# A Nanobody Against a GCN5-Related N-Acetyltransferase

The starting design was a nanobody that sat along a helix of its target, a GCN5-related N-acetyltransferase from Burkholderiales. All structures and binding effects described here were predicted by computation, and none was measured.

Target sequence: MIPVMLSLAPVAACDFEEMLAIRMETLRESLERLGRFDPARARERLEAGFAPEYMRHIVQDDQRVGYITLRPASGQVPRTLQLDHLYIRPIFQSGGIGAWALDWAKAQALLQDCDITLSALKQSAANRFYLRHGFIQVGESEFDLDYRWSQSRGVPA

Starting nanobody: EVQLVESGGGQVETGGSLRLSCQASGSTSGIGLMAWFRQRPGKEREFVATIPVRGPLETYGSSVKGRFTISRDNAKSTVYLQMNSLKPEDTAVYYCYANLRSSGSWGQGTQVTVSS

Folding the sequences together gives this model.
């Protein structure tokens, strides 16, 4: 067994404030660079997207170090999962936790025969991370770049 | 460029066991996860199991959970599928899959036949 103990744990409604803190901690620098950091808006965004059935705590050695949100995207062809959140607290970044969680998301996409879509803030380090992990830019809005990962990009048999 | 070679397929009676292996070769450092899929006669290819190369957290299809176990040996760039309590509906060509940065690689498949 590899000594790093990573797991995913269920999210409960009472975890909201902890997850909000992680969201703000993770996005603060990038949103400040864009002039868009606003704690009230961060709360509103998380409230709107709070869906424990699609959310998981990322746990390293019994510590909650981040969270991931992966939900079906309605009306998409081909079928997709939307990766709304992948946040790792800054002190735990650069240890491969994000890559591990993203591999889990890809495993869910393989299980469900889906692609994955996501948006990342412009000029954030997340963009390089997703490009490095096989996502391709497919769109752009005022503050975000849009990405897609396709399971069918290998040579089919 | 990654090449995947499956082995361990064959014929077995209902209730029996088989162990499949998939060895990856080539530029394997970019692999993030490896998986098994299968294609049953007349059906589309379906997910069986996956394992990330780093860290735990195996995922199984509902029809095989509790009966199949995926494992890995990173030093050999190899994943295994231990298949126990086999049923005729497990008869299929089993394919290894490796997810790389911007692509995926598929093996050529190995036949598993479970007889009544």

Residues are numbered sequentially along each chain, without an antibody numbering scheme, and belong to the nanobody unless identified as the target's.

The target helix presented a face running from Trp100 to Leu111. At one end, Leu57 of CDR2 lay against target Leu8, Trp100 and Trp104, while Pro56 touched target Leu6 and hydrogen-bonded through its backbone to target Trp100. In the middle, Leu33 of CDR1 and Thr50 of CDR2 met target Ala107. At the other end, Phe37, Phe47, Thr59 and Tyr97 together covered target Leu110 and Leu111. Beyond the helix, Arg101 of CDR3 reached target His133 and Gly134, and Trp106 rested on target Pro156.

Each mutant was made from, and compared with, the best design so far, called the reference.

## CDR1 and the helix face

L33D greatly reduced predicted binding. Leu33 had rested against target Asp103, Lys106 and Ala107, and with aspartate in its place the nanobody could not be positioned reliably. The mutation probably removed useful nonpolar surface while bringing a negative charge close to target Asp103.

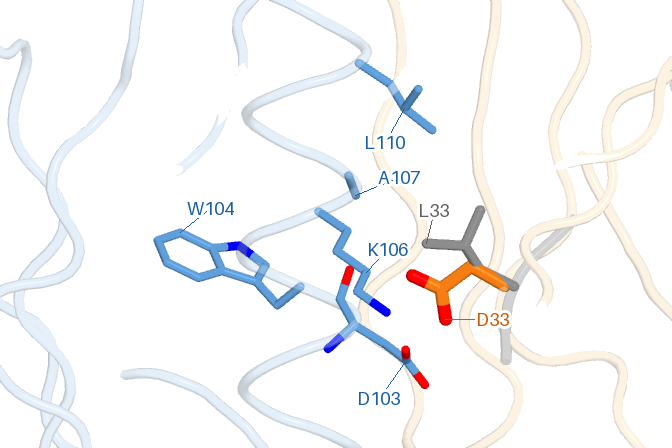
L33D is overlaid on the reference pose near target Asp103, Lys106 and Ala107, with the old side chain in gray, the new one in orange and target residues in blue. Each close-up shows one of several predicted models, with close polar atoms joined by dashes; some don't hold up in repeat predictions, and the text doesn't count them.

With G32R/T59N, predicted binding was much weaker. Gly32 had only grazed target Asp103, whereas Thr59 had leaned on target Leu111. The mutant had no dependable binding mode. Arginine may have crowded CDR1, or asparagine may have suited the target leucine less well than threonine with its methyl group, but the two effects could not be separated.

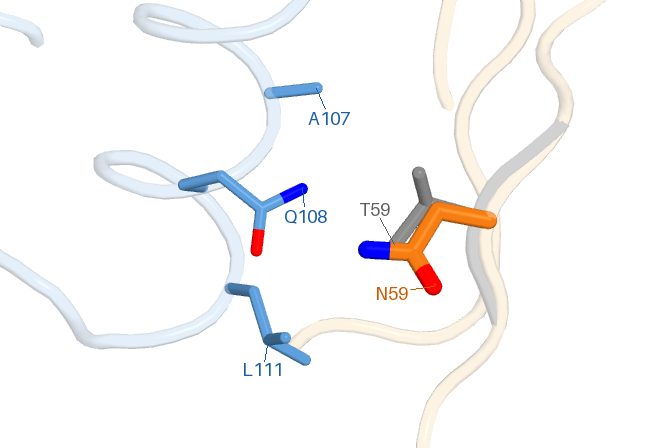
T59N is overlaid on the reference pose beside target Ala107, Gln108 and Leu111.

N99K, in CDR3, weakened predicted binding sharply. Asn99 had made marginal contact with target Lys106 and Trp149, and the mutant yielded no convincing complex. A longer, positively charged side chain beside target Lys106 plausibly brought both crowding and repulsion.

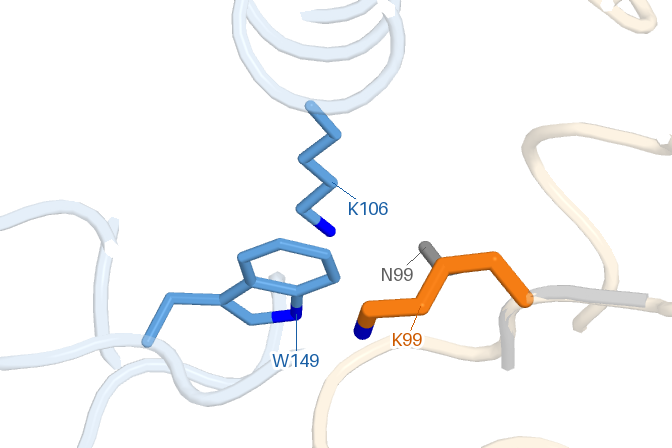
N99K is overlaid on the reference pose next to target Lys106 and Trp149.

## CDR2, CDR3 and the target tryptophans

For P52G/G55D, predicted binding was greatly reduced. Both CDR2 residues had brushed target Trp100, and Pro52 also target Asp103. Such light contacts did not explain why the mutant lacked a reliable placement. Proline restricts a backbone and glycine permits unusual turns, so either replacement could have altered the loop's shape.

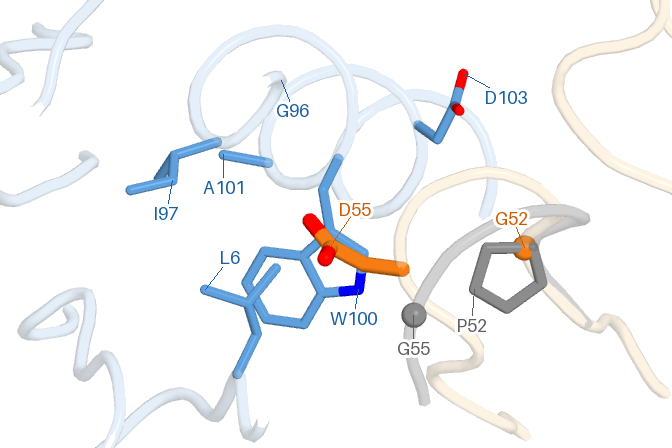
P52G/G55D is overlaid on the reference pose near target Leu6, Trp100 and Asp103.

L57F greatly improved predicted binding, and this mutant replaced the starting design as the reference. Leucine had touched target Leu8, Trp100 and Trp104. Phenylalanine gave up target Leu8, kept both tryptophans and added target Asp103 and Ala107. Its broad, flat ring apparently fitted this aromatic stretch of helix better than a branched aliphatic chain did.

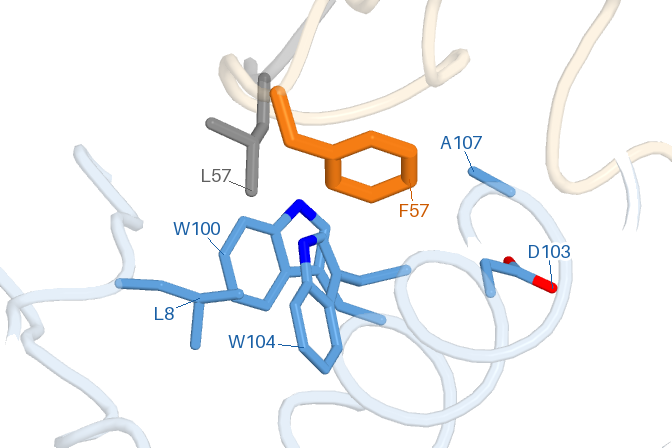
L57F is shown among target Leu8, Trp100, Asp103, Trp104 and Ala107.

R54I made predicted binding much weaker. In the reference, Arg54 of CDR2 lay against target Leu6 and Trp100, hydrogen-bonded to the backbone of target Gly95, and used its own backbone to bond to target Trp100. No trustworthy arrangement emerged with isoleucine. Although nonpolar, it is short and has no side-chain hydrogen-bond donor, so it probably could not replace arginine's combination of reach and polarity.

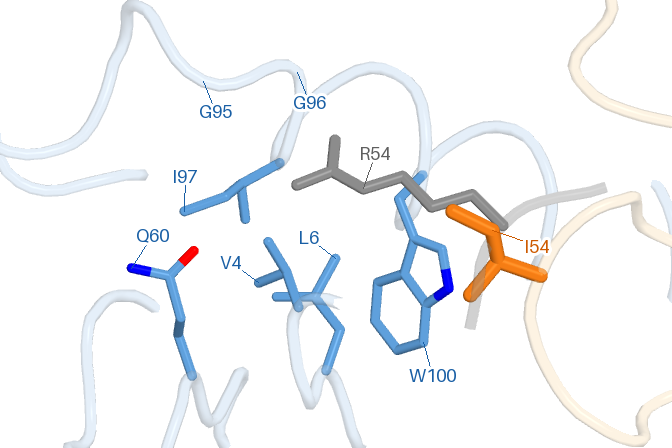
R54I is shown with target Leu6, Gly95 and Trp100.

N99L reduced predicted binding. Leucine pressed against target Lys106, which asparagine had hardly reached, and the backbone of Arg101 gained a hydrogen bond to the same lysine. However, Thr50 lost its contact with target Ala107, and Arg54 lost its bond to target Gly95. The local gain seemed to be outweighed by a shift elsewhere in the interface.

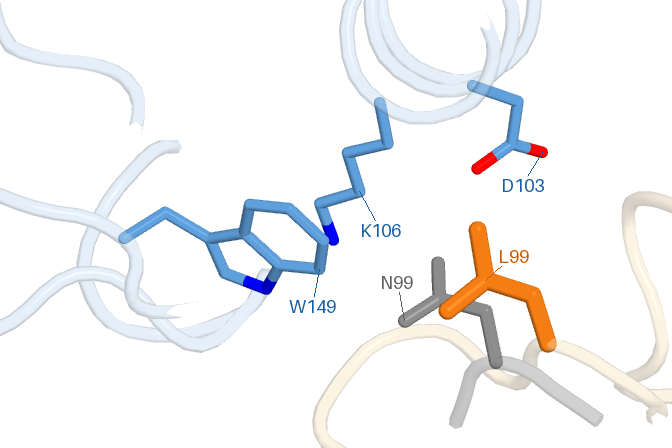
N99L appears beside target Asp103, Lys106 and Trp149.

R54I/S102A caused a large drop in predicted binding. The mutant could not be placed with confidence. Ser102 had only skimmed target Gly134, whereas Arg54 had engaged target Leu6, Gly95 and Trp100. Because R54I alone had done similar damage, it was enough to account for the result, and the effect of S102A remained unknown.

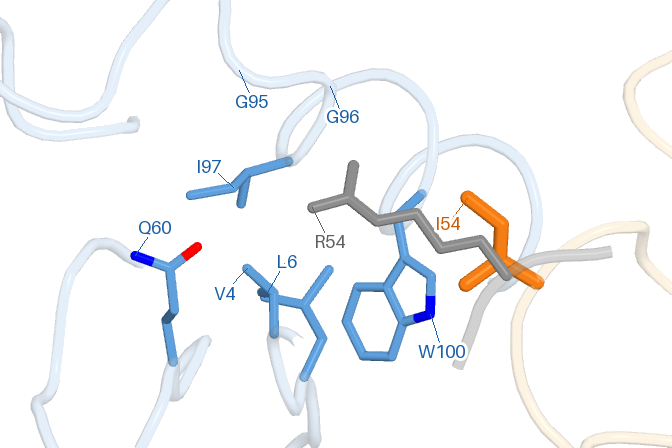
R54I is shown near target Val4, Leu6, Gly95 and Trp100.

With R54W/Y97L, predicted binding fell steeply, and the binding mode became uncertain. Tryptophan offered nonpolar surface but perhaps could not reproduce the flexible reach of Arg54 to target Gly95. Leucine, meanwhile, removed the ring that Tyr97 had laid against target Leu110. Either mutation, or both, could have been responsible.

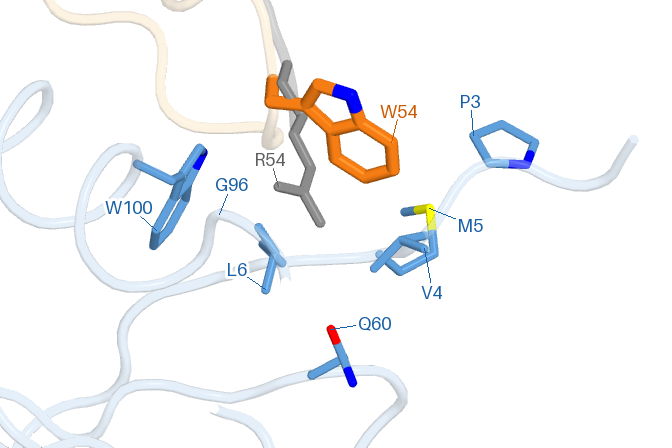
R54W is overlaid on the reference pose near target Val4, Leu6 and Trp100.

F57L/R101W gave weaker predicted binding. Leu57 regained target Leu8 but let go of target Asp103 and Ala107. Trp101 kept the backbone hydrogen bond that arginine had made with target Gly134 and added packing against target Arg132 and His133. Undoing L57F was the likely cause of the loss; R101W was not tested alone.

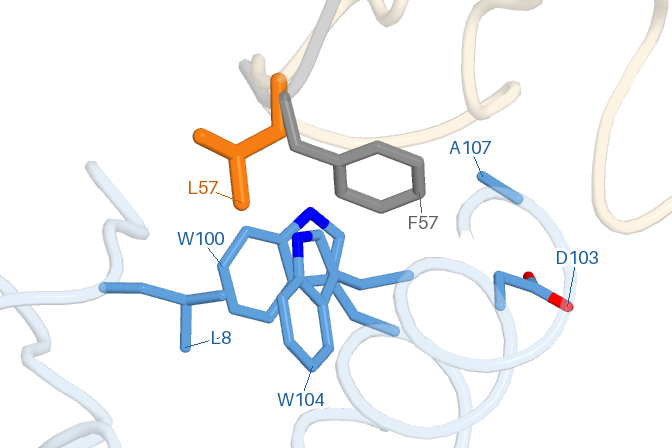
F57L is shown among target Leu8, Trp100, Asp103, Trp104 and Ala107.

P52F strongly reduced predicted binding. Pro52 had no persistent target contact in this reference, whereas phenylalanine reached target Trp100, Asp103, Trp104 and Ala107, so the added contacts did not explain the loss. These were the same residues that Phe57 covered, however. The new ring may have competed for that surface, or the loop may have needed proline to hold its shape.

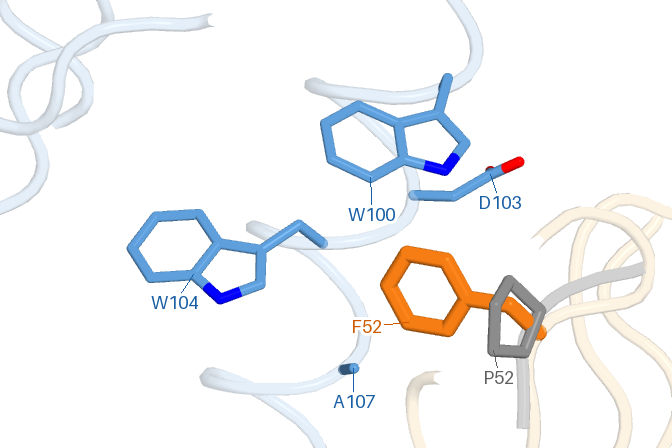
P52F appears with target Trp100, Asp103, Trp104 and Ala107.

N99Q left predicted binding much weaker. The slight contacts of Asn99 with target Lys106 and Trp149 gave way to a poorly defined complex. Glutamine is uncharged and only one methylene longer than asparagine, which suggested that length or shape mattered here and that charge was not the whole explanation for N99K.

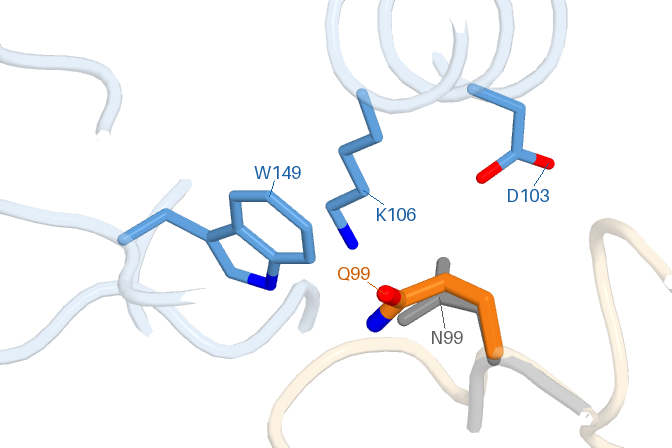
N99Q is overlaid on the reference pose beside target Asp103, Lys106 and Trp149.

For F57H/T59I, predicted binding was sharply reduced. His57 retained target Trp100 but lost target Asp103, Trp104 and Ala107, and Arg54 no longer bonded to target Gly95. Ile59 kept target Leu111 and added target Ala107, while Arg101 gained contact with target Arg132. The smaller, more polar ring at position 57 was a plausible cause, although neither mutation was made alone. The reference still carried only L57F.

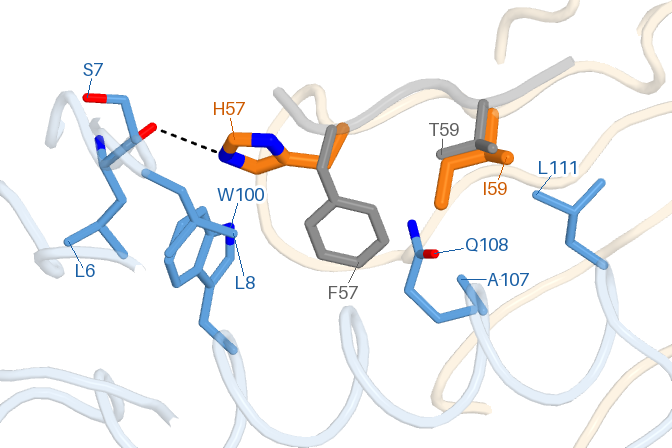
F57H/T59I is shown with target Leu8, Trp100, Ala107 and Leu111.

## CDR3 and the target's C-terminal segment

G104R improved predicted binding and was carried into the reference. Gly104 had made no lasting contact with the target. Arginine lay against target Trp149 and Arg153 and hydrogen-bonded to the backbone of target Ser150. A long side chain with a polar tip apparently extended the interface enough to offset any repulsion from the target arginine.

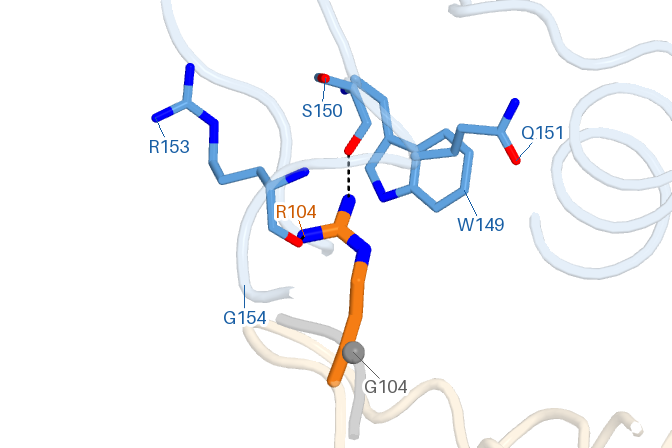
G104R is shown beside target Trp149, Ser150, Gln151 and Arg153.

With N99L/R104Q, predicted binding was stronger, and both mutations entered the reference. Gln104 kept the contact with target Trp149 and the bond to target Ser150, exchanged target Arg153 for target Gln151 and Ser152, and added a hydrogen bond to the latter's backbone. Leu99 settled against target Lys106, while Thr50 lost target Ala107 and Arg101 lost its backbone bond to target Gly134.

Since N99L alone had been unfavorable, glutamine may have supplied the gain by bonding to the target backbone without a positive charge. That earlier mutant had glycine at position 104, however, so the two mutations could also have worked together.

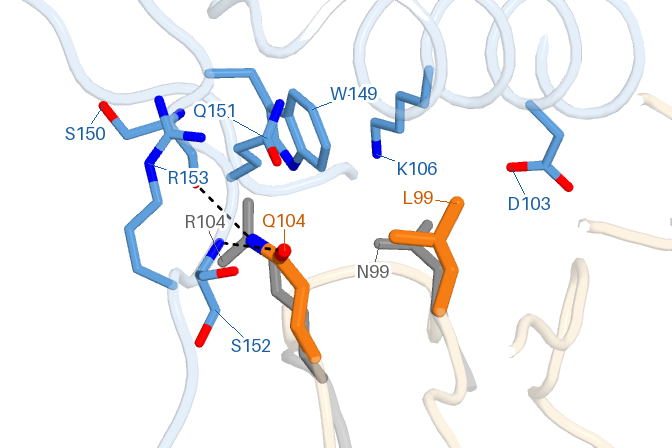
N99L/R104Q is shown with target Lys106, Trp149, Ser150, Gln151 and Ser152.

## The middle of the helix

L33F left predicted binding essentially unchanged and was not retained. In this reference, Leu33 packed only against target Ala107. Phenylalanine also reached target Asp103, Lys106 and Leu110, and Leu99 gained contact with target Asp103, yet the extra packing brought no clear benefit. Together with L33D, this suggested that nonpolar character mattered more here than added size.

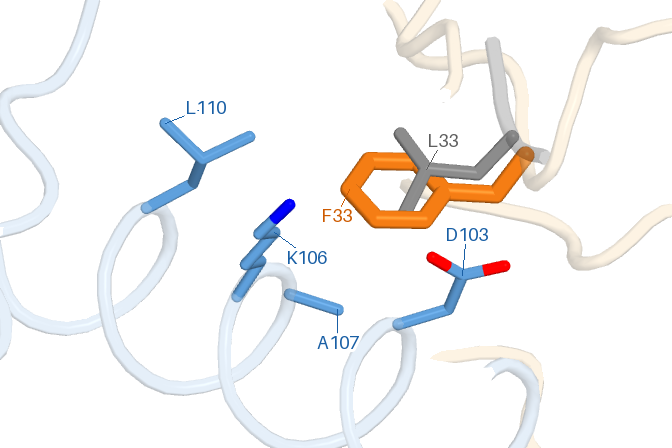
L33F appears among target Asp103, Lys106, Ala107 and Leu110.

L99F greatly weakened predicted binding. Leu99 had rested on target Lys106, but no reliable complex was obtained with phenylalanine. As with lysine and glutamine, a side chain extending farther than asparagine or leucine seemed to fit poorly.

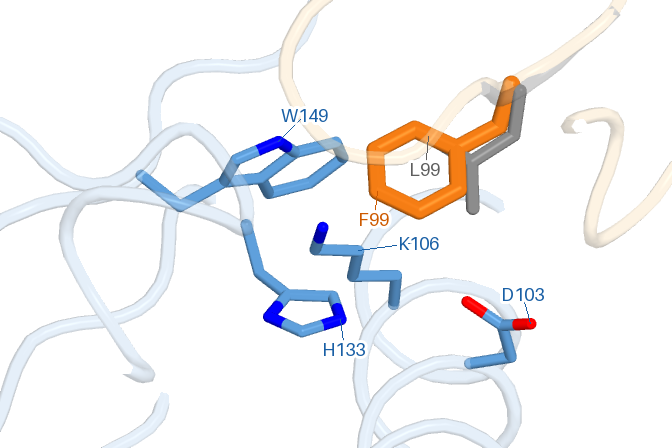
L99F is overlaid on the reference pose near target Asp103, Lys106, His133 and Trp149.

## The interface as a whole

The best design carried L57F/N99L/G104Q relative to the start. Its predicted binding was much stronger than that of the starting nanobody, and its interface was modelled with confidence.

Final nanobody: EVQLVESGGGQVETGGSLRLSCQASGSTSGIGLMAWFRQRPGKEREFVATIPVRGPFETYGSSVKGRFTISRDNAKSTVYLQMNSLKPEDTAVYYCYALLRSSQSWGQGTQVTVSS

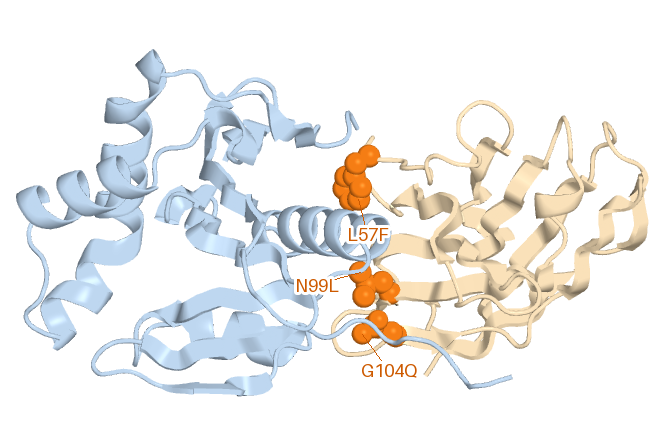
The whole final complex is shown with the target in pale blue, the nanobody in pale orange and the L57F/N99L/G104Q side chains as orange spheres.

The predictions favored a binder that covered the target helix with largely nonpolar side chains and made hydrogen bonds at the edges. The clearest preference was for phenylalanine at position 57, against target Trp100, Asp103, Trp104 and Ala107. Leucine or phenylalanine served at position 33. Phe37, Phe47, Thr59 and Tyr97 covered target Leu110 and Leu111, although their individual contributions were not isolated. At one edge, Arg54 was favored beside target Leu6 and Trp100. At the other, position 104 benefited from a long polar side chain able to bond to the backbone around target Ser150, with glutamine best when paired with Leu99.

The predictions disfavored aspartate at position 33, isoleucine at position 54, and lysine, glutamine or phenylalanine at position 99, where even leucine was unfavorable on its own. Every mutant that replaced Pro52, Arg54 or Phe57 had weaker predicted binding, even when it gained contacts, so these residues were best preserved.